# Shaping a minibinder for an RHS repeat protein

The target is an RHS repeat domain-containing protein from Pasteurellaceae, possibly a single domain of it. Its binding site spans beta strands and their connecting loops, with aromatic and aliphatic side chains set among charged ones. All structures and binding effects here come from computation, not experiment.

Target sequence: MQNSDNPTACTTLCTAPDGTTTEFIRNQYGLLTEVKSTVGQRQQLEQFHYDPQHRLTEALDSEQRRIQLGYDDKDRLSRFTNGRGYQWQYGYNAQHKLSRINRPN

Starting minibinder, 70 residues: GLAPKLIFLFQEGDTLTVATIYEDEDGDYDATVVTMPADSPEARRYYAGEYDPDADYIPVNEDARRRLRR

The two are predicted to dock like this:
């Protein structure tokens, strides 16, 4: 492994010196759908799901907790929902800048 | 949990939105959301994976995916 600023990039398969592997799996449209990591004898899996506009709408972590993302009419992130159902909401002004965050308190 | 931090990247035109997801002590996910110019040095570091080398960077839409592509 290099000790310089040369970046080490993971692509379709990345194998670390200790034998840990990470696989990046894409669907027919080239969208990332799974990341599989082998750590010792365990396999960890993260999953990613997309809407018909090819926007990420859902991720499942290695413990199958769900994160959900929603978008407004201008294709901007407007909602984030965590695995317990708590939802954040995001609003944007006329200049397309983030101007409001509603937290699930 | 999500052992690495999840950083979601969403680009609309000239604006990058970054949502950084973290797990709190109770196991609940929370998020911080910021926006920045897509051509800023900060945005370039996010797209290069350099802002947090231990994070998973997830492009949320097509524009972010094309720019993050490896």
């Amino acid at each position: 492994m290099q000790n310089s600023d040369n970046p080490t990039a993971c692509t379709t398969l990345c194998t670390a010196p200790d034998g840990t592997t990470t696989e990046f799996i894409r669907n027919q449209y080239g969208l990332l759908t799974e990341v599989k990591s082998t750590v010792g004898q365990r396999q960890q899996l993260e999953q990613f799901h997309y809407d018909p506009q090819h926007r990420l709408t859902e991720a499942l972590d290695s413990e199958q907790r769900r994160i959900q993302l929603g978008y407004d009419d201008k294709d901007r992130l407007s909602r984030f929902t965590n695995g317990r159902g708590y939802q954040w909401q995001y609003g944007y002004n006329a200049q397309h800048k983030l101007s409001r965050i509603n937290r699930p308190n | 949990g999500l052992a690495p931090k999840l950083i979601f990247l969403f680009q609309e035109g000239d604006t990058l939105t970054v949502a950084t997801i973290y797990e709190d002590e109770d196991g609940d996910y929370d998020a911080t959301v910021v926006t920045m110019p897509a051509d800023s040095p900060e945005a370039r570091r996010y797209y290069a994976g350099e802002y947090d080398p231990d994070a998973d960077y997830i492009p949320v839409n097509e524009d972010a995916r094309r720019r993050l592509r490896r």

Each variant is made from the working design, the best so far, and compared with it.

## The binder's N-terminal end and third strand

Q: What does K5->R do, given that binder K5, on the first strand, has no lasting contact with the target?

A: It is predicted to strengthen binding and enters the working design. Arginine keeps the positive charge and also finds no stable partner, so the contacts do not explain the gain.

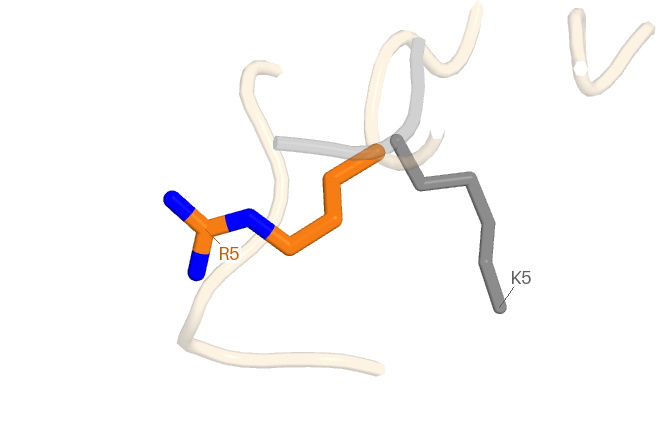
K5->R is shown with the old side chain gray and the new one orange; target residues, blue in other close-ups, are too distant to appear. Each close-up shows one of several predicted models, with close polar atoms joined by dashes; the text goes by what most predictions agree on, which may be fewer bonds.

Q: What about E23->R with T35->P? Binder E23, on the second strand, forms a salt bridge with target R65, while T35, on the third, grazes target H96, K97 and L98.

A: The pair is expected to reduce affinity and is dropped. The binder cannot be placed reliably. Arginine may repel target R65, and proline may disturb the strand by removing a backbone hydrogen bond donor.

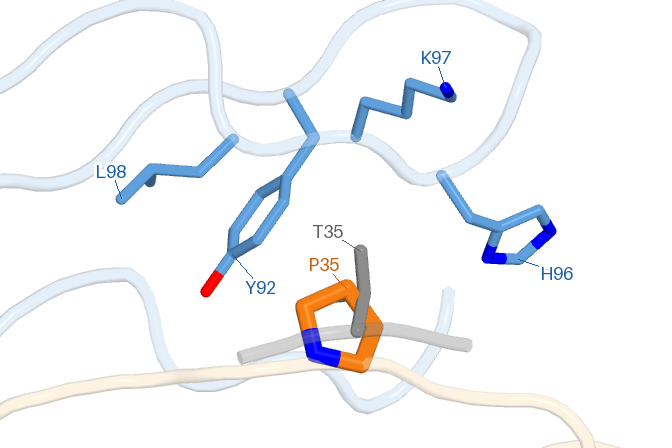
T35->P is shown beside target Y92, H96, K97 and L98.

Q: How do L2->H and D56->G fare? Binder L2, in the opening loop, rests against target E46, F48, A59, D61 and I67; D56, on the fourth strand, has no regular partner.

A: This variant is inferior by the score and is set aside. Its placement is uncertain, but histidine may suit the partly nonpolar patch less well than leucine, or glycine may loosen the strand.

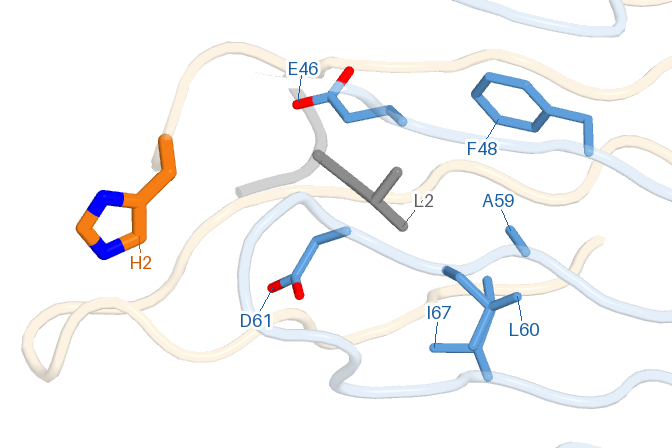
L2->H appears with target E46, F48, A59, D61 and I67.

Q: Binder A31, on the third strand, lies against target F80. What follows from A31->F alone?

A: Predicted binding weakens greatly, so alanine stays. No dependable binding arrangement emerges. A phenyl ring probably needs more room than this spot beside target F80 offers.

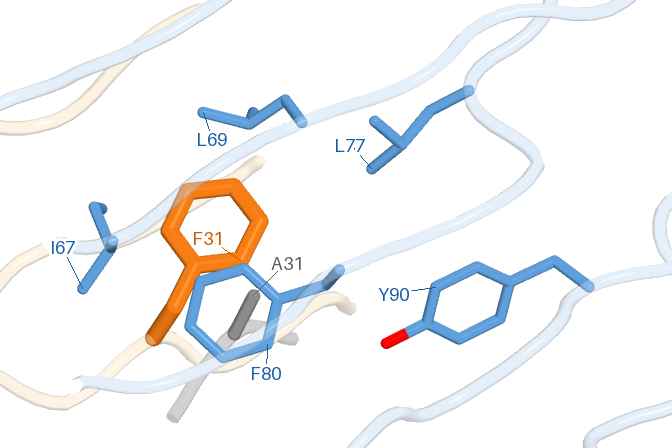
A31->F is shown among target I67, L69, L77, F80 and Y90.

Q: What if the third strand takes G27->D, V33->I and T35->R? Binder G27 makes a backbone hydrogen bond to target R65, V33 meets target Y90, and T35 brushes target H96, K97 and L98.

A: Expected affinity falls sharply, and none is kept. The new contacts are uncertain. Aspartate could restrict a backbone shape that glycine allows, isoleucine could crowd target Y90, or arginine could repel target K97.

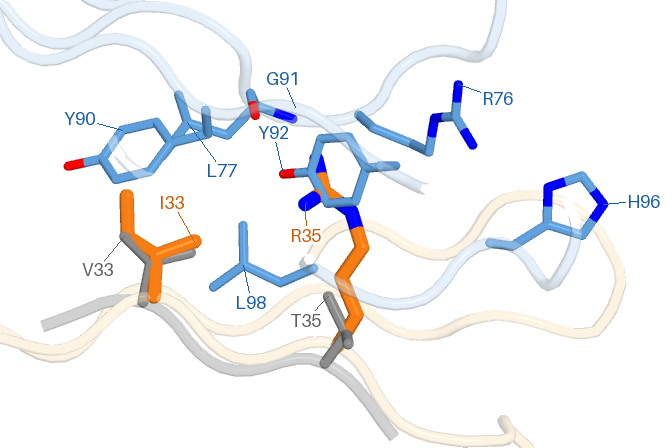
V33->I and T35->R are drawn near target L77, Y90, Y92, H96 and L98.

Q: What comes of Y29->M with V33->L? Binder Y29, also on the third strand, lies against target D61, R65 and I67, hydrogen bonding to D61 and, through its backbone, to N82. Binder V33 contacts target Y90.

A: The variant is far inferior by the score and is discarded, with no trustworthy model of the complex. Methionine lacks tyrosine's ring and hydroxyl, a plausible cost, though leucine's different branching may also matter.

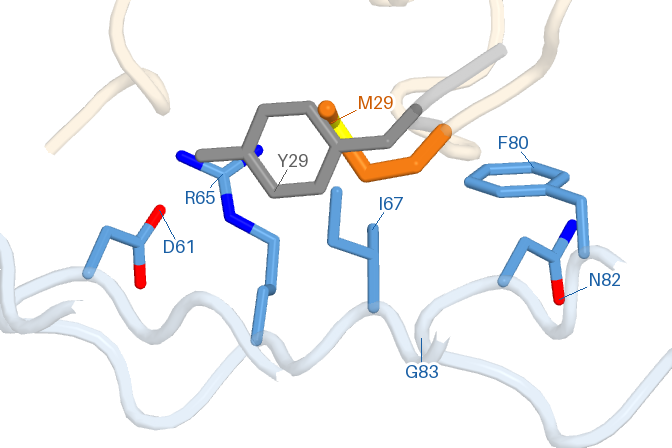
Y29->M is shown with target D61, R65, I67, F80 and N82.

Q: How does L2->K with T35->V compare? Binder L2 covers the patch around target F48 and I67, and T35 skims target H96, K97 and L98.

A: It is predicted to weaken binding greatly, leaving the working design unchanged. Where this variant sits is unclear. Despite nearby target E46 and D61, lysine may pay a price for partly burying its charge, but valine's share is unknown.

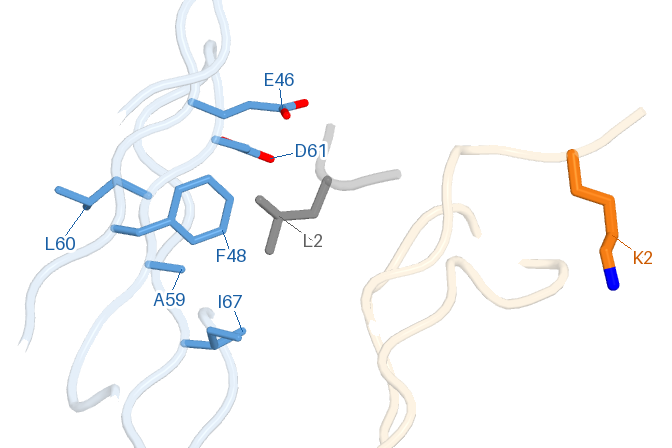
L2->K appears beside target E46, F48, A59, D61 and I67.

Q: And L2->N with V60->L? Binder L2 occupies that same patch, while V60, in a later loop, leans on target R55 and L56.

A: A large loss of affinity is expected, and both are dropped. The binder's position is again unresolved. Every polar replacement for L2 has fared poorly, suggesting that a nonpolar side chain suits this arrangement, but each came with a second mutation. Here the larger L60 could also cause crowding.

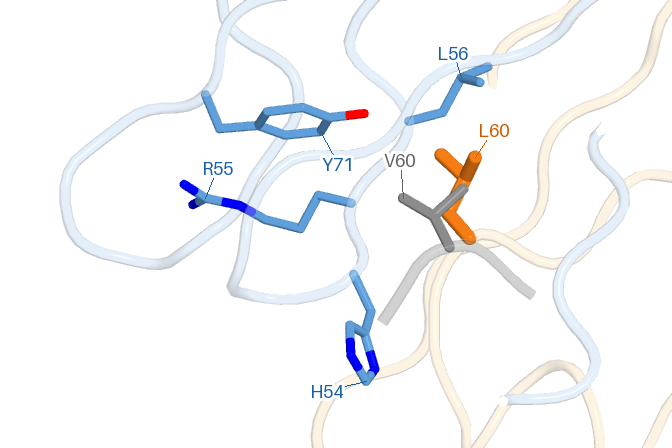
V60->L is shown near target H54, R55, L56 and Y71.

## The surface around target Y71 and F80

Q: What happens with F10->M and A31->P? Binder F10, on the first strand, contacts target Y71, and A31 contacts target F80.

A: Together they are predicted to strengthen binding greatly, and both join the working design. The binder shifts: M10 lies against target D75 and R76, and P31 reaches W88 as well as F80. Binder I7 gains target L69 and F80, and F8 trades L56 for Y71, while binder L6 and E12 lose target F48 and K74, respectively. Compact proline may fit between aromatic rings where phenylalanine could not, and flexible methionine may ease the shift. Neither can be credited alone.

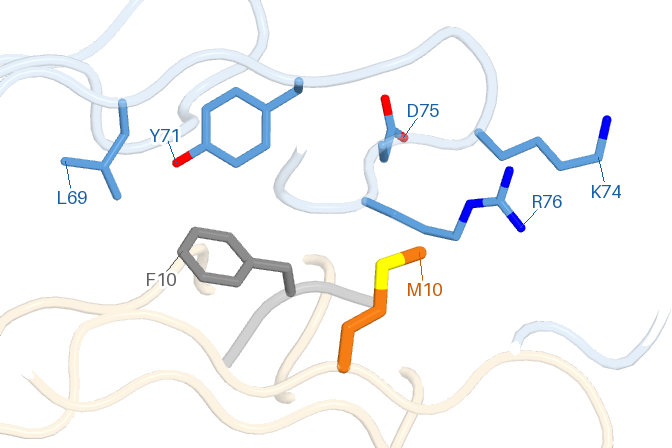
F10->M is drawn with target L69, Y71, K74, D75 and R76.

Q: What do F8->L, T32->D and D56->I do together? Binder F8, on the first strand, now rests on target Y71, R76 and L77; T32, on the third, and D56 have no consistent partners.

A: They are expected to enhance affinity, and all are carried forward. The binder moves again. L8 lightly touches target L56, L69 and Y71, I56 grazes L32, V35, E46 and F48, and D32 remains unengaged. Binder M10 gains target Y71 and L77, E12 regains K74, and L2 leaves E46, F48 and A59. The smaller L8 may make room for M10, and isoleucine may suit its largely nonpolar surroundings, but the effects are not separated.

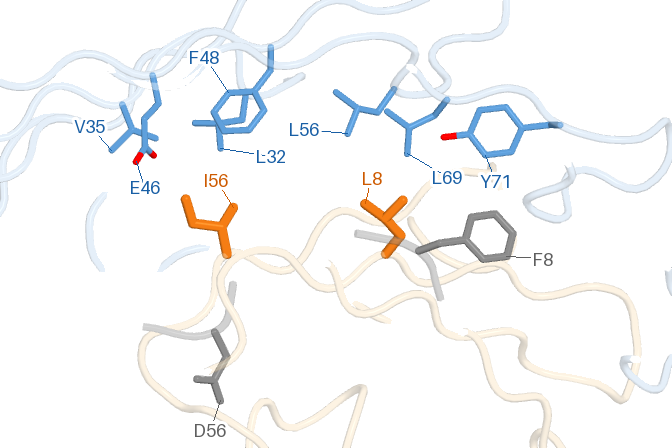
F8->L and D56->I appear with target L32, V35, E46, F48, L56, L69 and Y71.

## The rim of the interface

Q: Binder E12, on the first strand, lies against target K74. What does E12->F change?

A: Predicted binding is about the same, so glutamate stays. The ring contacts target K74 and H96, and binder T35 gains K97 and L98. The added contact may merely offset the loss of a favorable negative charge.

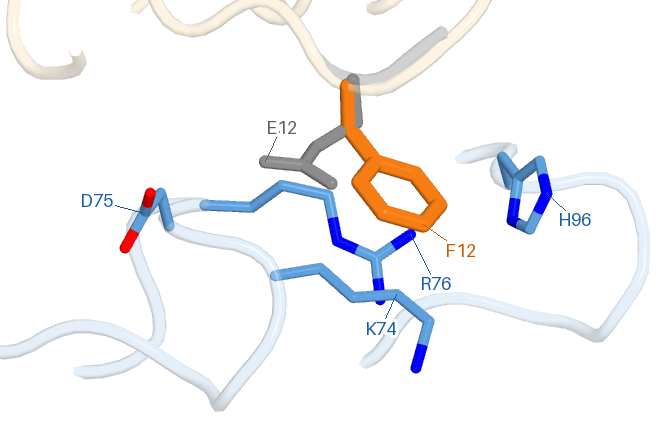
E12->F is shown beside target K74, D75, R76 and H96.

Q: What about R69->K, where binder R69, in the C-terminal loop, just brushes target N3?

A: The variant is roughly level by the score and is not adopted. Lysine holds no lasting contact, which suggests that arginine's faint one contributes little.

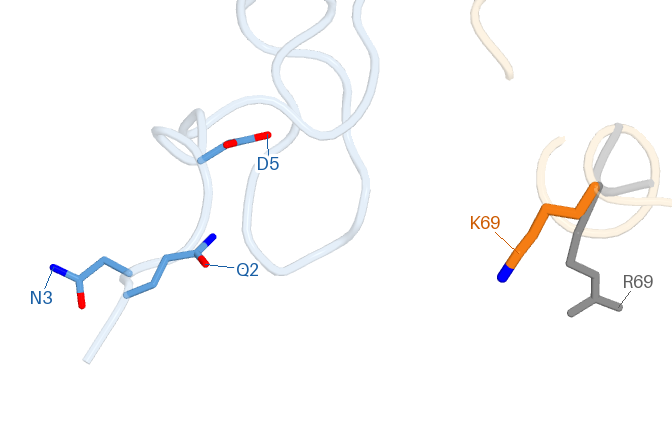
R69->K is drawn near target Q2, N3 and D5.

Q: How does R5->M fare, with binder R5 lacking a stable target partner?

A: Expected affinity is essentially unchanged, and arginine remains. Methionine finds no partner either. A positive charge seems unnecessary here in this design, and the earlier gain over lysine stays unexplained.

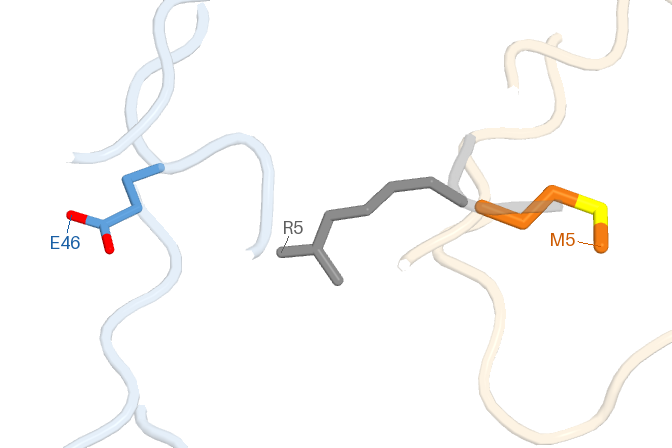
R5->M appears with target E46.

## Across the binder's sheet

Q: What results from L8->W, P31->V and T35->Y? Binder L8 skims target L56, L69 and Y71, P31 sits against F80 and W88, and T35 now meets Y92.

A: The combination is predicted to weaken binding greatly and is rejected. In a shifted complex, binder W8 contacts target L56, V31 contacts F80 and Y90, and Y35 contacts K97 and L98. Binder L2 gains target E46 and D61, but M10 loses D75 and L77, and E12 loses K74. The larger rings may displace the binder, and losing proline's contact with target W88 may add to the cost.

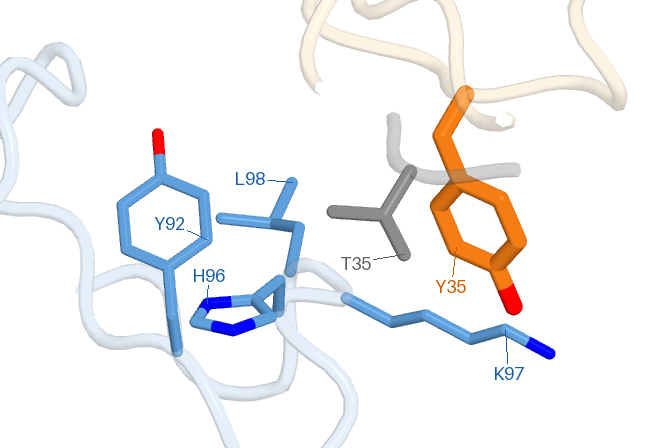
T35->Y is shown with target Y92, H96, K97 and L98.

Q: What about G27->E with I56->L? Binder G27 has its backbone hydrogen bond to target R65, and I56 lightly meets target L32, V35, E46 and F48.

A: By the score the variant is inferior, and it is not kept. Binder L56 settles against target F24, L32 and F48, but E27 loses the hydrogen bond. The backbone of binder E25 bonds to target R65 instead, and binder D28 and P31 gain target Y86 and L77, respectively. However, binder Y29 loses target D61 and I67, including its hydrogen bond to D61. Replacing glycine may have unseated this nearby tyrosine.

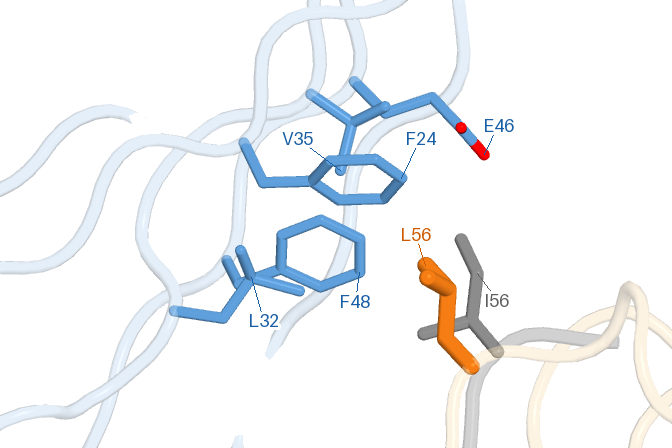
I56->L is drawn among target F24, L32, V35, E46 and F48.

Q: What does the charge reversal E12->K do, where binder E12 rests against target K74?

A: It is expected to reduce affinity, so E12 is retained. Lysine hydrogen bonds to the backbone of target K74 and contacts K74, R76 and H96. Binder T15 and T35 also gain hydrogen bonds to the target backbone, while M10 loses target D75, T17 loses Y92, and V60 loses R55. Since uncharged phenylalanine was tolerated, repulsion from target K74 and R76 is a plausible cause.

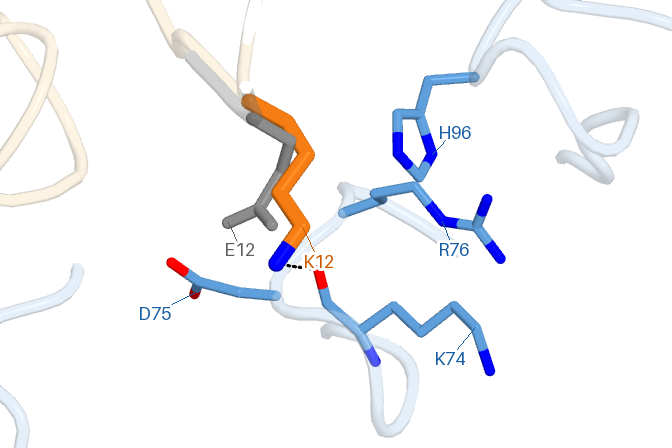
E12->K appears beside target K74, D75, R76 and H96.

Q: Binder L8 makes light contact with target L56, L69 and Y71. What follows from L8->K?

A: Predicted binding is far weaker, and leucine stays. Lysine lies against target Y71 and forms a salt bridge with D75, and the binder shifts. Its N-terminal end gains target E46 and F48, but M10 loses Y71 and D75, and E12 loses K74. The salt bridge probably cannot repay the cost of placing a charge on a nonpolar patch and dislodging M10.

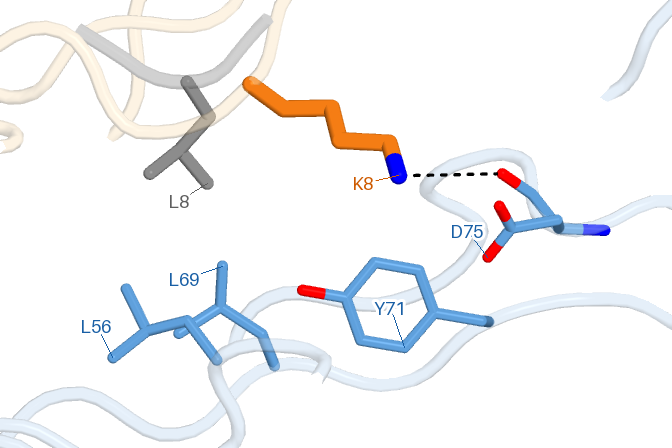
L8->K is shown with target L56, L69, Y71 and D75.

## The whole interface

The best design overall carries K5->R, F8->L, F10->M, A31->P, T32->D and D56->I. It is predicted to bind far more strongly than the start, and its interface is modelled with confidence.

Final sequence: GLAPRLILLMQEGDTLTVATIYEDEDGDYDPDVVTMPADSPEARRYYAGEYDPDAIYIPVNEDARRRLRR

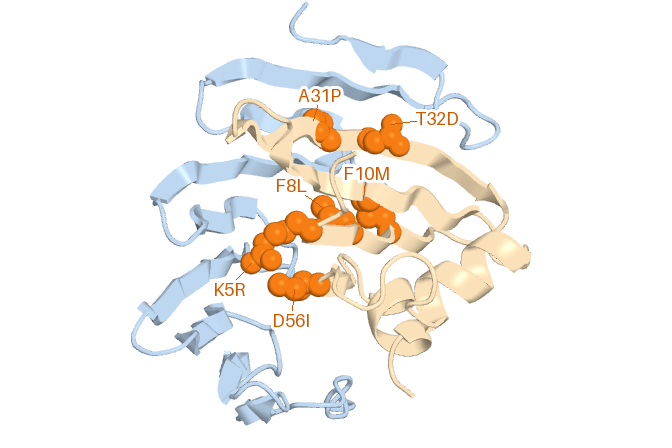
The final complex shows the target in pale blue and the binder in pale orange, with side chains that differ from the start as orange spheres.

The predictions favor a binder whose third strand runs across the target's aromatic surface. That means a compact residue at binder position 31, with proline against target F80 and W88, and valine at 33 against Y90 and L98. They also favor keeping the polar network: binder G27 and Y29 hydrogen bonded to target R65 and D61, and binder E23 and D28 in salt bridges with target R65 and R84. On the first strand, the preferred combination is a modest nonpolar residue at 8, methionine at 10 against target Y71, D75, R76 and L77, and glutamate or phenylalanine at 12. Many of these preferences rest on combined mutations, and D28 was never varied.

The clearest things to avoid, by these predictions, are a bulky aromatic ring at binder position 31 and a positive charge at 8 or 12. New contacts deserve caution when they come at the expense of those made by binder M10 or Y29.